Binder substitutions against a DUF2934 domain-containing protein

The target is a DUF2934 domain-containing protein from Nostocales.

Target sequence: MMPYDIVMCPGENCPIKQECYRFTAEILGRQDFFGTAPYSLTTNFCDYFISNRPDENQIRLKAYQIWQQAGYPDGKSVEHWLQAEKELM

Starting binder sequence: SLSREEAIKKIMKKLNELTAENKAEAKKNGLSKETMRKYAEELADRIRDAVDETLADEDDETARSVRRLFDEMLPFILMVFLAELLLN

A model of the two together, with the target as the first chain:
């Protein structure tokens, strides 16, 4: 089995770890990790950040489809958005 | 302080109230292109204010994450608001 192509992250002291693929992705076997999280507390930035969130345009199109398929109900736009986000993750 | 999920739920509750209020006012004043634009723009401003108010005392990580989410949702929310006015 070949190892994954990316290095995963322990997330220690990283305020954006829950949005980062390197921290949240499922580990299915042996995996290399950074020795410590590379997030810079001085610049509030990480050169190695990989978003685990879907693209905004994809969420918007999916949320529209959910709303349409539900028959265009009133007052549920945030719920449709959050459901679309969940389905694309 | 509020968790990310608690902040989102609190803003959703306020957003639902604001949407209902702006829809009712728009219908009361007649549905024209000008009226719909006016109340959609007012709704957007009111939602932004509610987000800022809810997040005023929260840590930077929570505030940044939640504000980003609602900024991304806002065009969709407004599109649905406008469509609801036309369908009803």
């Amino acid at each position: 089995m070949m190892p994954y192509d990316i290095v995963m992250c322990p997330g220690e002291n990283c305020p954006i770890k829950q949005e980062c693929y390197r921290f949240t992705a499922e580990i299915l076997g042996r995996q290399d990790f950074f020795g410590t999280a590379p997030y810079s507390l001085t610049t509030n930035f990480c050169d190695y950040f990989i978003s685990n969130r879907p693209d905004e345009n994809q969420i918007r199109l999916k949320a529209y489809q959910i709303w349409q398929q539900a028959g265009y109900p009133d007052g549920k736009s945030v719920e449709h958005w959050l459901q679309a986000e969940k389905e694309l993750m | 302080s509020l968790s990310r999920e608690e902040a989102i739920k609190k803003i959703m509750k306020k957003l639902n109230e604001l949407t209902a209020e702006n829809k009712a006012e728009a219908k009361k004043n007649g549905l024209s292109k000008e009226t719909m634009r006016k109340y959609a723009e007012e709704l957007a401003d009111r939602i932004r204010d509610a987000v800022d108010e809810t997040l005023a005392d929260e840590d930077d990580e929570t505030a940044r994450s939640v504000r980003r989410l609602f900024d991304e949702m806002l065009p969709f929310i407004l599109m649905v608001f406008l469509a609801e006015l036309l369908l009803n």

All structures here are predicted, and the binding outcomes are computed from their interfaces rather than measured.

Design 1. What does I77->K do in helix 3 of the starting binder? Result: It is predicted to be damaging. Binder I77 rests against target V78, whereas the lysine variant cannot be placed reliably on the target. A charged side chain probably suits this nonpolar neighbour poorly. The starting binder remains the baseline.

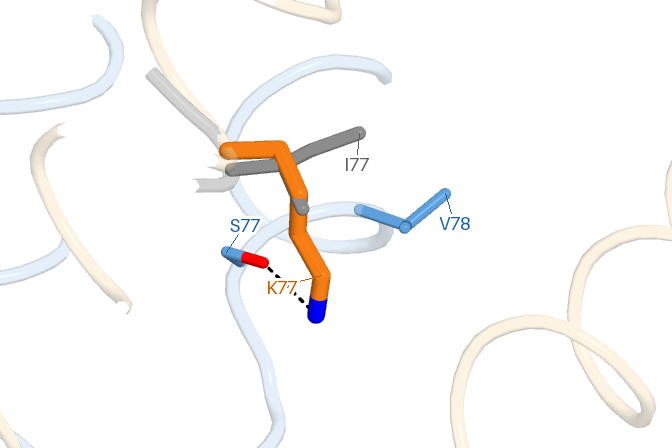
Binder I77->K beside target S77 and V78, with the old side chain gray, the new one orange and target residues blue. Each close-up shows one of several predicted models, with close polar atoms joined by dashes; only those that persist from model to model count as bonds in the text.

Design 2. How does the binder fare with L69->W and E72->V, both in helix 3? Result: The modelled interaction gets much weaker. In the baseline, L69 touches target L82, and E72 lies against target E56 and W81. The variant has no dependable bound arrangement. Crowding by tryptophan or loss of the acidic side chain could be responsible, but the two effects cannot be separated.

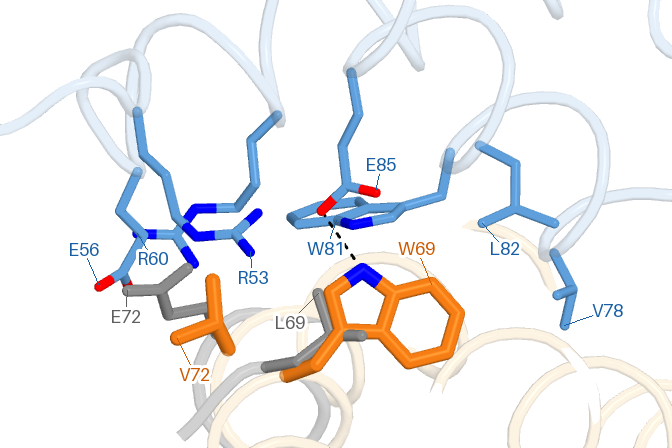
Binder L69->W and E72->V near target E56, W81 and L82.

Design 3. What follows from F76->N in helix 3? Result: The substitution is predicted to be severely damaging. The binder's phenylalanine sits among target A63, Y64, S77, H80 and W81, and no convincing complex emerges without it. Small, polar asparagine is unlikely to fill this largely aromatic pocket.

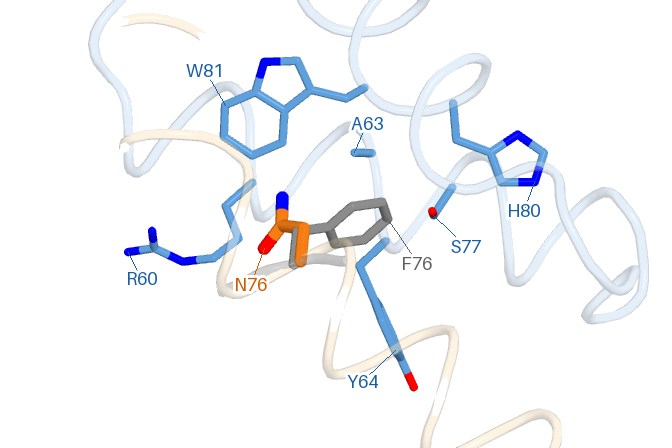
Binder F76->N among target A63, Y64, H80 and W81, with the variant laid onto the earlier pose.

Design 4. What about M73->N, roughly a helical turn earlier? Result: The modelled interaction becomes far weaker. Binder M73 lies against target V78 and W81, while the variant's placement is uncertain. These hydrophobic residues appear to need a longer, less polar partner than asparagine.

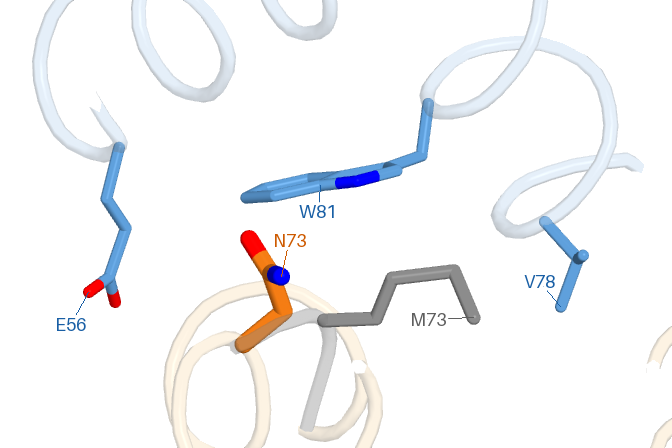
Binder M73->N near target V78 and W81, with the variant superimposed on the earlier pose.

Design 5. How do E72->W and I77->V behave together in helix 3? Result: The pair is predicted to be damaging. It replaces the binder's acid beside target E56 and W81 with a bulky ring, and shortens the side chain touching target V78. With no trustworthy pose for the variant, the new contacts are unknown, and neither substitution can be blamed alone.

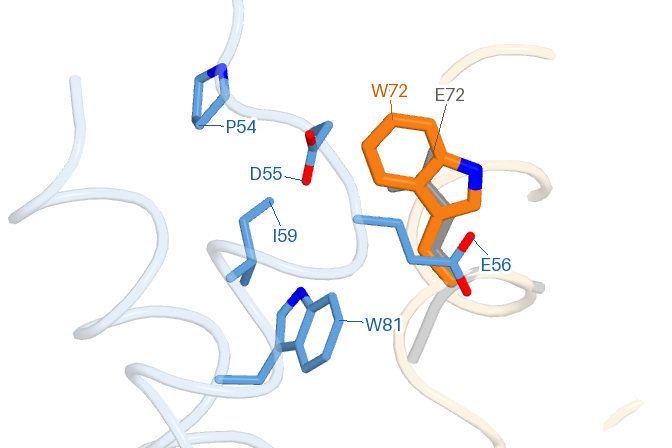
Binder E72->W near target E56, I59 and W81.

Design 6. What happens with E72->D, which shortens the side chain but keeps its charge? Result: It is predicted to be tolerated, and the baseline stays the same. Aspartate loses the contact with target W81 and remains next to the similarly charged target E56. That particular contact with W81 therefore seems dispensable.

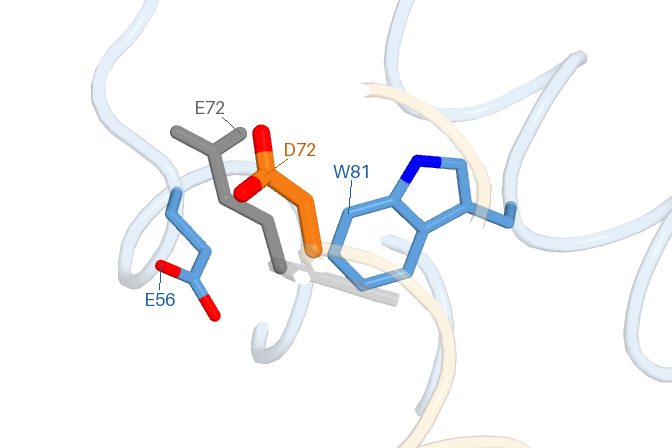
Binder E72->D beside target E56 and W81.

Design 7. What is the effect of I77->V with V80->F in helix 3? Result: The modelled interaction gets weaker. In the baseline, I77 meets target V78 and V80 fits against target W67 and S77, but the variant finds no reliable position. Phenylalanine may be too large, or valine at 77 too short. I77->V also appears in design 5 but is never tested alone.

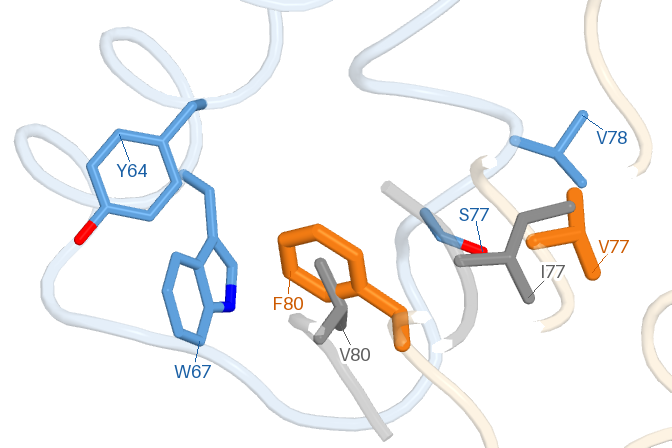
Binder V80->F and I77->V near target Y64, W67, S77 and V78.

Design 8. Does E61->F, at the start of helix 3, change anything? Result: The modelled interaction is essentially unchanged. Binder E61 only grazes target P15, while phenylalanine settles against target P15 and I16, and binder M73 gains a contact with target L82. The added contacts bring no clear predicted benefit, so the starting binder is still the baseline.

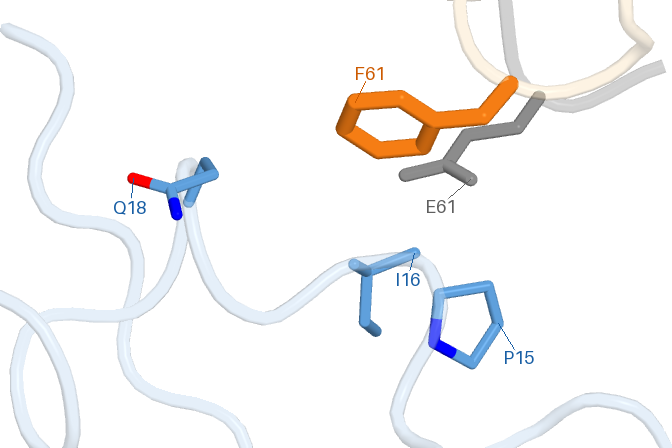
Binder E61->F beside target P15, I16 and Q18.

Design 9. What does E84->N do near the far end of helix 3? Result: It is predicted to be strongly advantageous. Binder E84 donates or accepts a hydrogen bond at the backbone of target G75, but also holds its negative charge against target D74. Neutral asparagine still touches D74 and lacks that bond. Relief of charge repulsion probably outweighs the lost hydrogen bond. This design becomes the baseline.

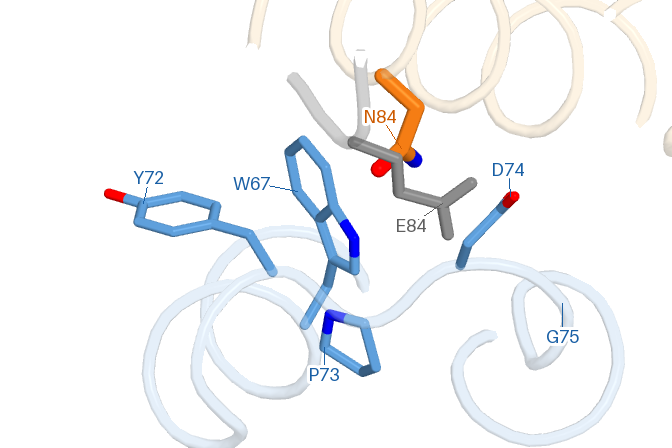
Binder E84->N near target P73, D74 and G75.

Design 10. How does this baseline respond to E61->M and I77->M in helix 3? Result: The modelled interaction gets stronger. Where binder E61 only brushes target P15 and Q18, methionine nestles among target I16, Y39, F45 and F49, and its backbone hydrogen-bonds to that of target N44. Binder M77 rests on target V78, which I77 scarcely reaches in the design 9 model. Elsewhere, binder R4 replaces binder R68 as the salt-bridge partner of target E19, and binder D60 meets target N44. Better hydrophobic packing is a plausible cause, though this design alone cannot divide the credit. Both substitutions are carried forward.

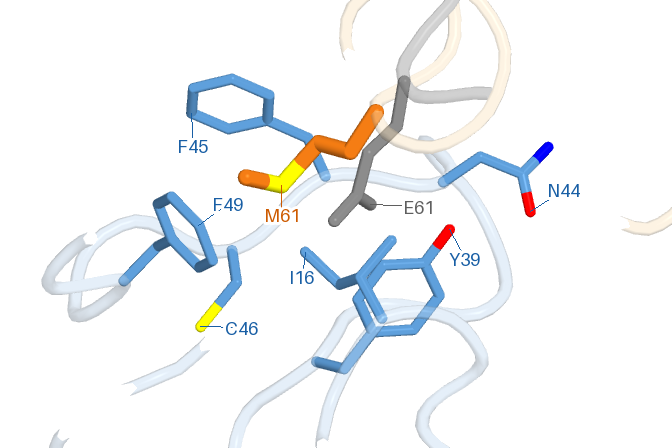
Binder E61->M among target I16, Y39, F45 and F49, with the old binder laid onto the new pose.

Design 11. What if M61->E restores the glutamate while binder M77 stays? Result: The reversal is predicted to be damaging. Glutamate makes no lasting target contact, giving up the hydrophobic cluster and the backbone bond to target N44. Binder R4 and D60 also lose target E19 and N44, respectively, although binder E72 gains target W81. This isolates a contribution from M61, probably because its pocket is a poor home for a charge. Design 10 remains the baseline.

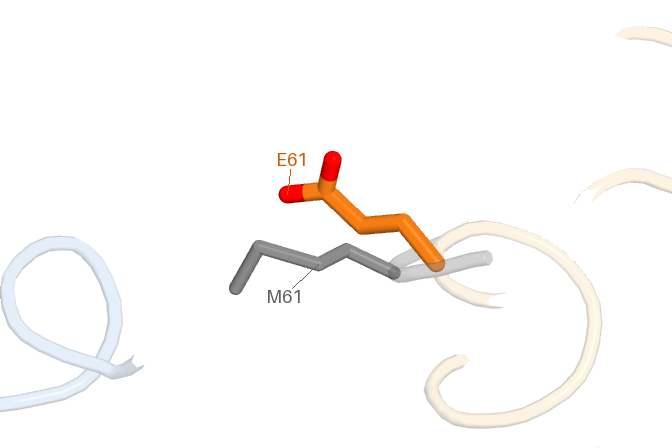
Binder M61->E, with the old binder laid onto the new pose and no target residue near enough to draw.

Design 12. What comes of D60->S in the loop before helix 3? Result: It is predicted to be advantageous. Serine touches target N44 just as aspartate does, and the new contacts appear elsewhere: binder D59 and R64 reach target F45, and binder E72 meets target W81. A smaller, uncharged residue may let the loop settle more closely on the target. This design is the new baseline.

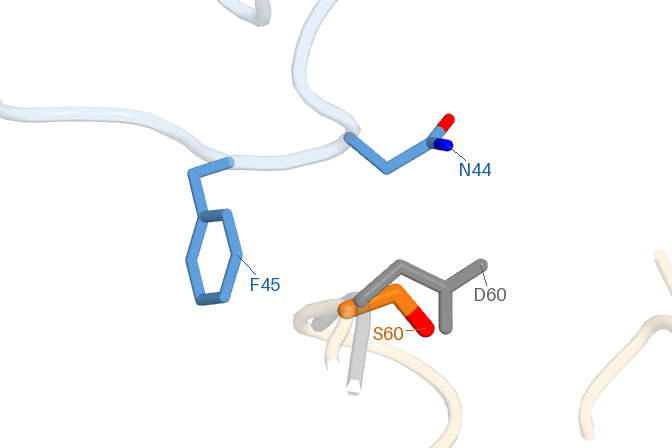
Binder D60->S beside target N44 and F45.

Design 13. How does M12->A in helix 1 combine with R64->S in helix 3? Result: The modelled interaction gets much weaker. Binder M12 spans target V78 and E79, while alanine keeps only V78, and serine at 64 loses the arginine's contact with target F45. Binder D59 also leaves F45, and binder R4 loses its packing against target E19 and its salt bridge to target E85. New contacts from binder F70, N84 and L87 do not compensate. Both shortened side chains plausibly contribute, in unknown shares.

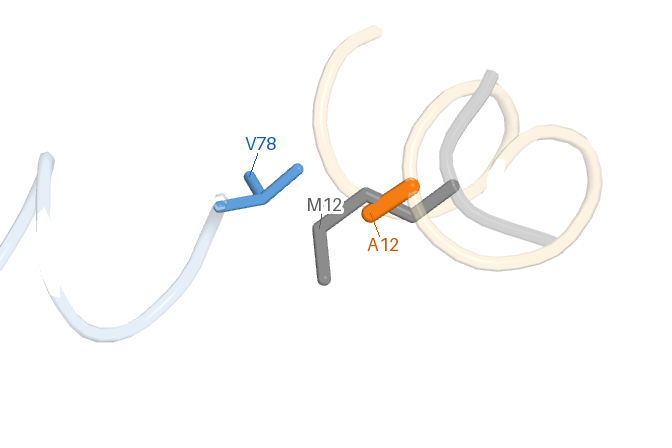
Binder M12->A beside target V78, with the old binder superimposed on the new pose.

Design 14. What does M77->L do in helix 3? Result: It is predicted to be tolerated. Leucine keeps the contact with target V78 and adds target S77. Binder R68 gains a hydrogen bond to target S51, while binder R4 loses its salt bridge to target E85 and binder E72 leaves target W81. Either hydrophobic side chain seems adequate, and the baseline keeps methionine.

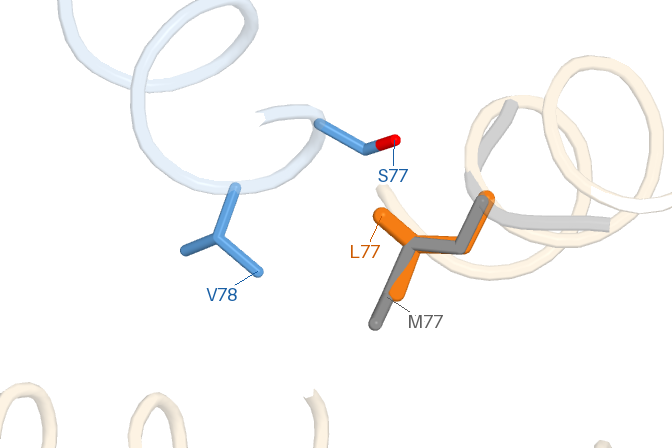
Binder M77->L beside target S77 and V78.

Design 15. How does E72->L in helix 3 fare? Result: The substitution is predicted to be damaging. In this baseline, binder E72 forms a salt bridge with target R53 and a backbone hydrogen bond with target R60, despite lying near the negative target E56. Leucine still touches E56 and W81 but makes neither polar interaction. Those interactions apparently matter more than relief from the nearby like charge.

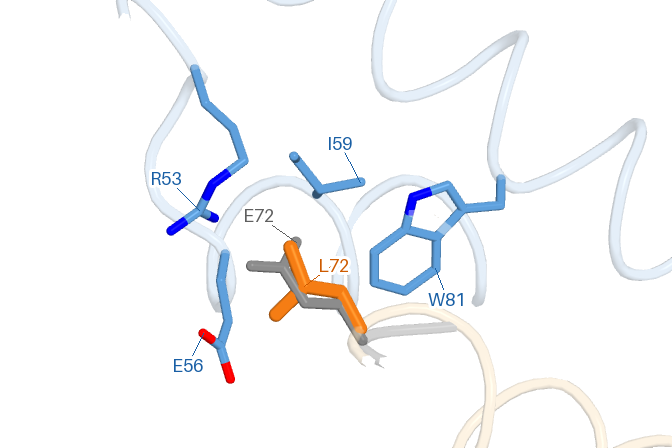
Binder E72->L near target R53, E56, I59 and W81.

Design 16. What is the effect of R64->M in helix 3? Result: The modelled interaction gets weaker. Arginine lies against target F45, whereas methionine holds no consistent target contact, and binder M61 trades target Y39 for C46. Arginine's flat, positive end group may suit the aromatic ring in a way that hydrophobicity alone cannot replace.

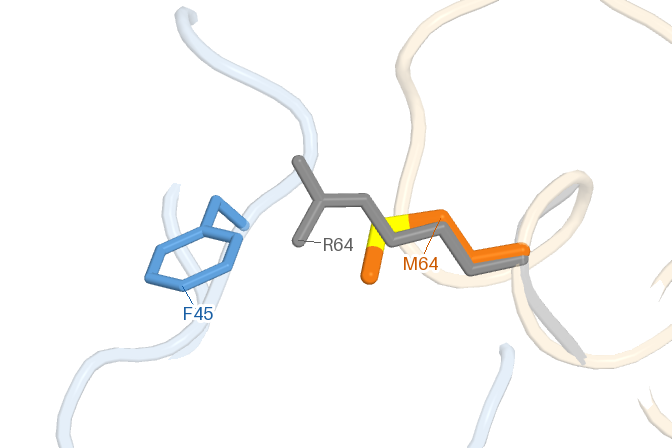
Binder R64->M beside target F45.

The best binder overall is design 12, which carries D60->S, E61->M, I77->M and E84->N. Its interface is modelled with confidence, and its predicted interaction is far stronger than that of the starting binder.

Final binder sequence: SLSREEAIKKIMKKLNELTAENKAEAKKNGLSKETMRKYAEELADRIRDAVDETLADEDSMTARSVRRLFDEMLPFMLMVFLANLLLN

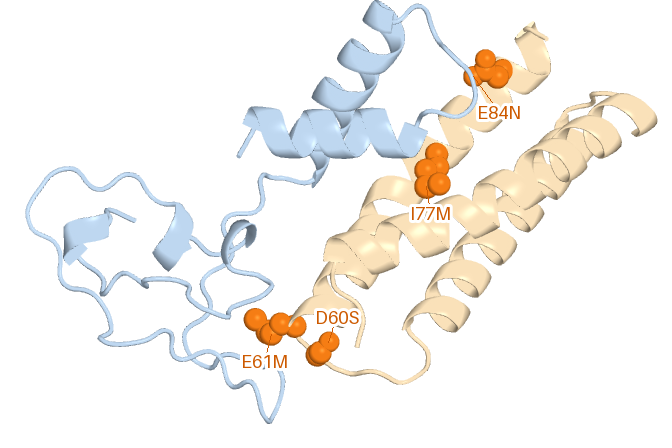
The whole final complex, with the target pale blue, the binder pale orange and side chains that differ from the start as orange spheres.

What does this target want from a binder? The predictions favor a hydrophobic face on binder helix 3, with aromatic F76 in the pocket around target Y64 and W81, M73 against target V78 and W81, and methionine or leucine at 77. Binder M12, L69 and V80 extend this nonpolar surface, although they are varied only in paired substitutions. At the target's loop patch around Y39, F45 and F49, the models favor methionine at binder position 61, supported by serine at 60 and arginine at 64.

Preferred charge depends on the neighbours. The predictions favor neutral asparagine at binder position 84 beside target D74, yet an acid at binder position 72, where glutamate can pair with target R53. They disfavor asparagine at binder positions 73 and 76, lysine at 77, glutamate at 61 and 84, leucine at 72 and methionine at 64.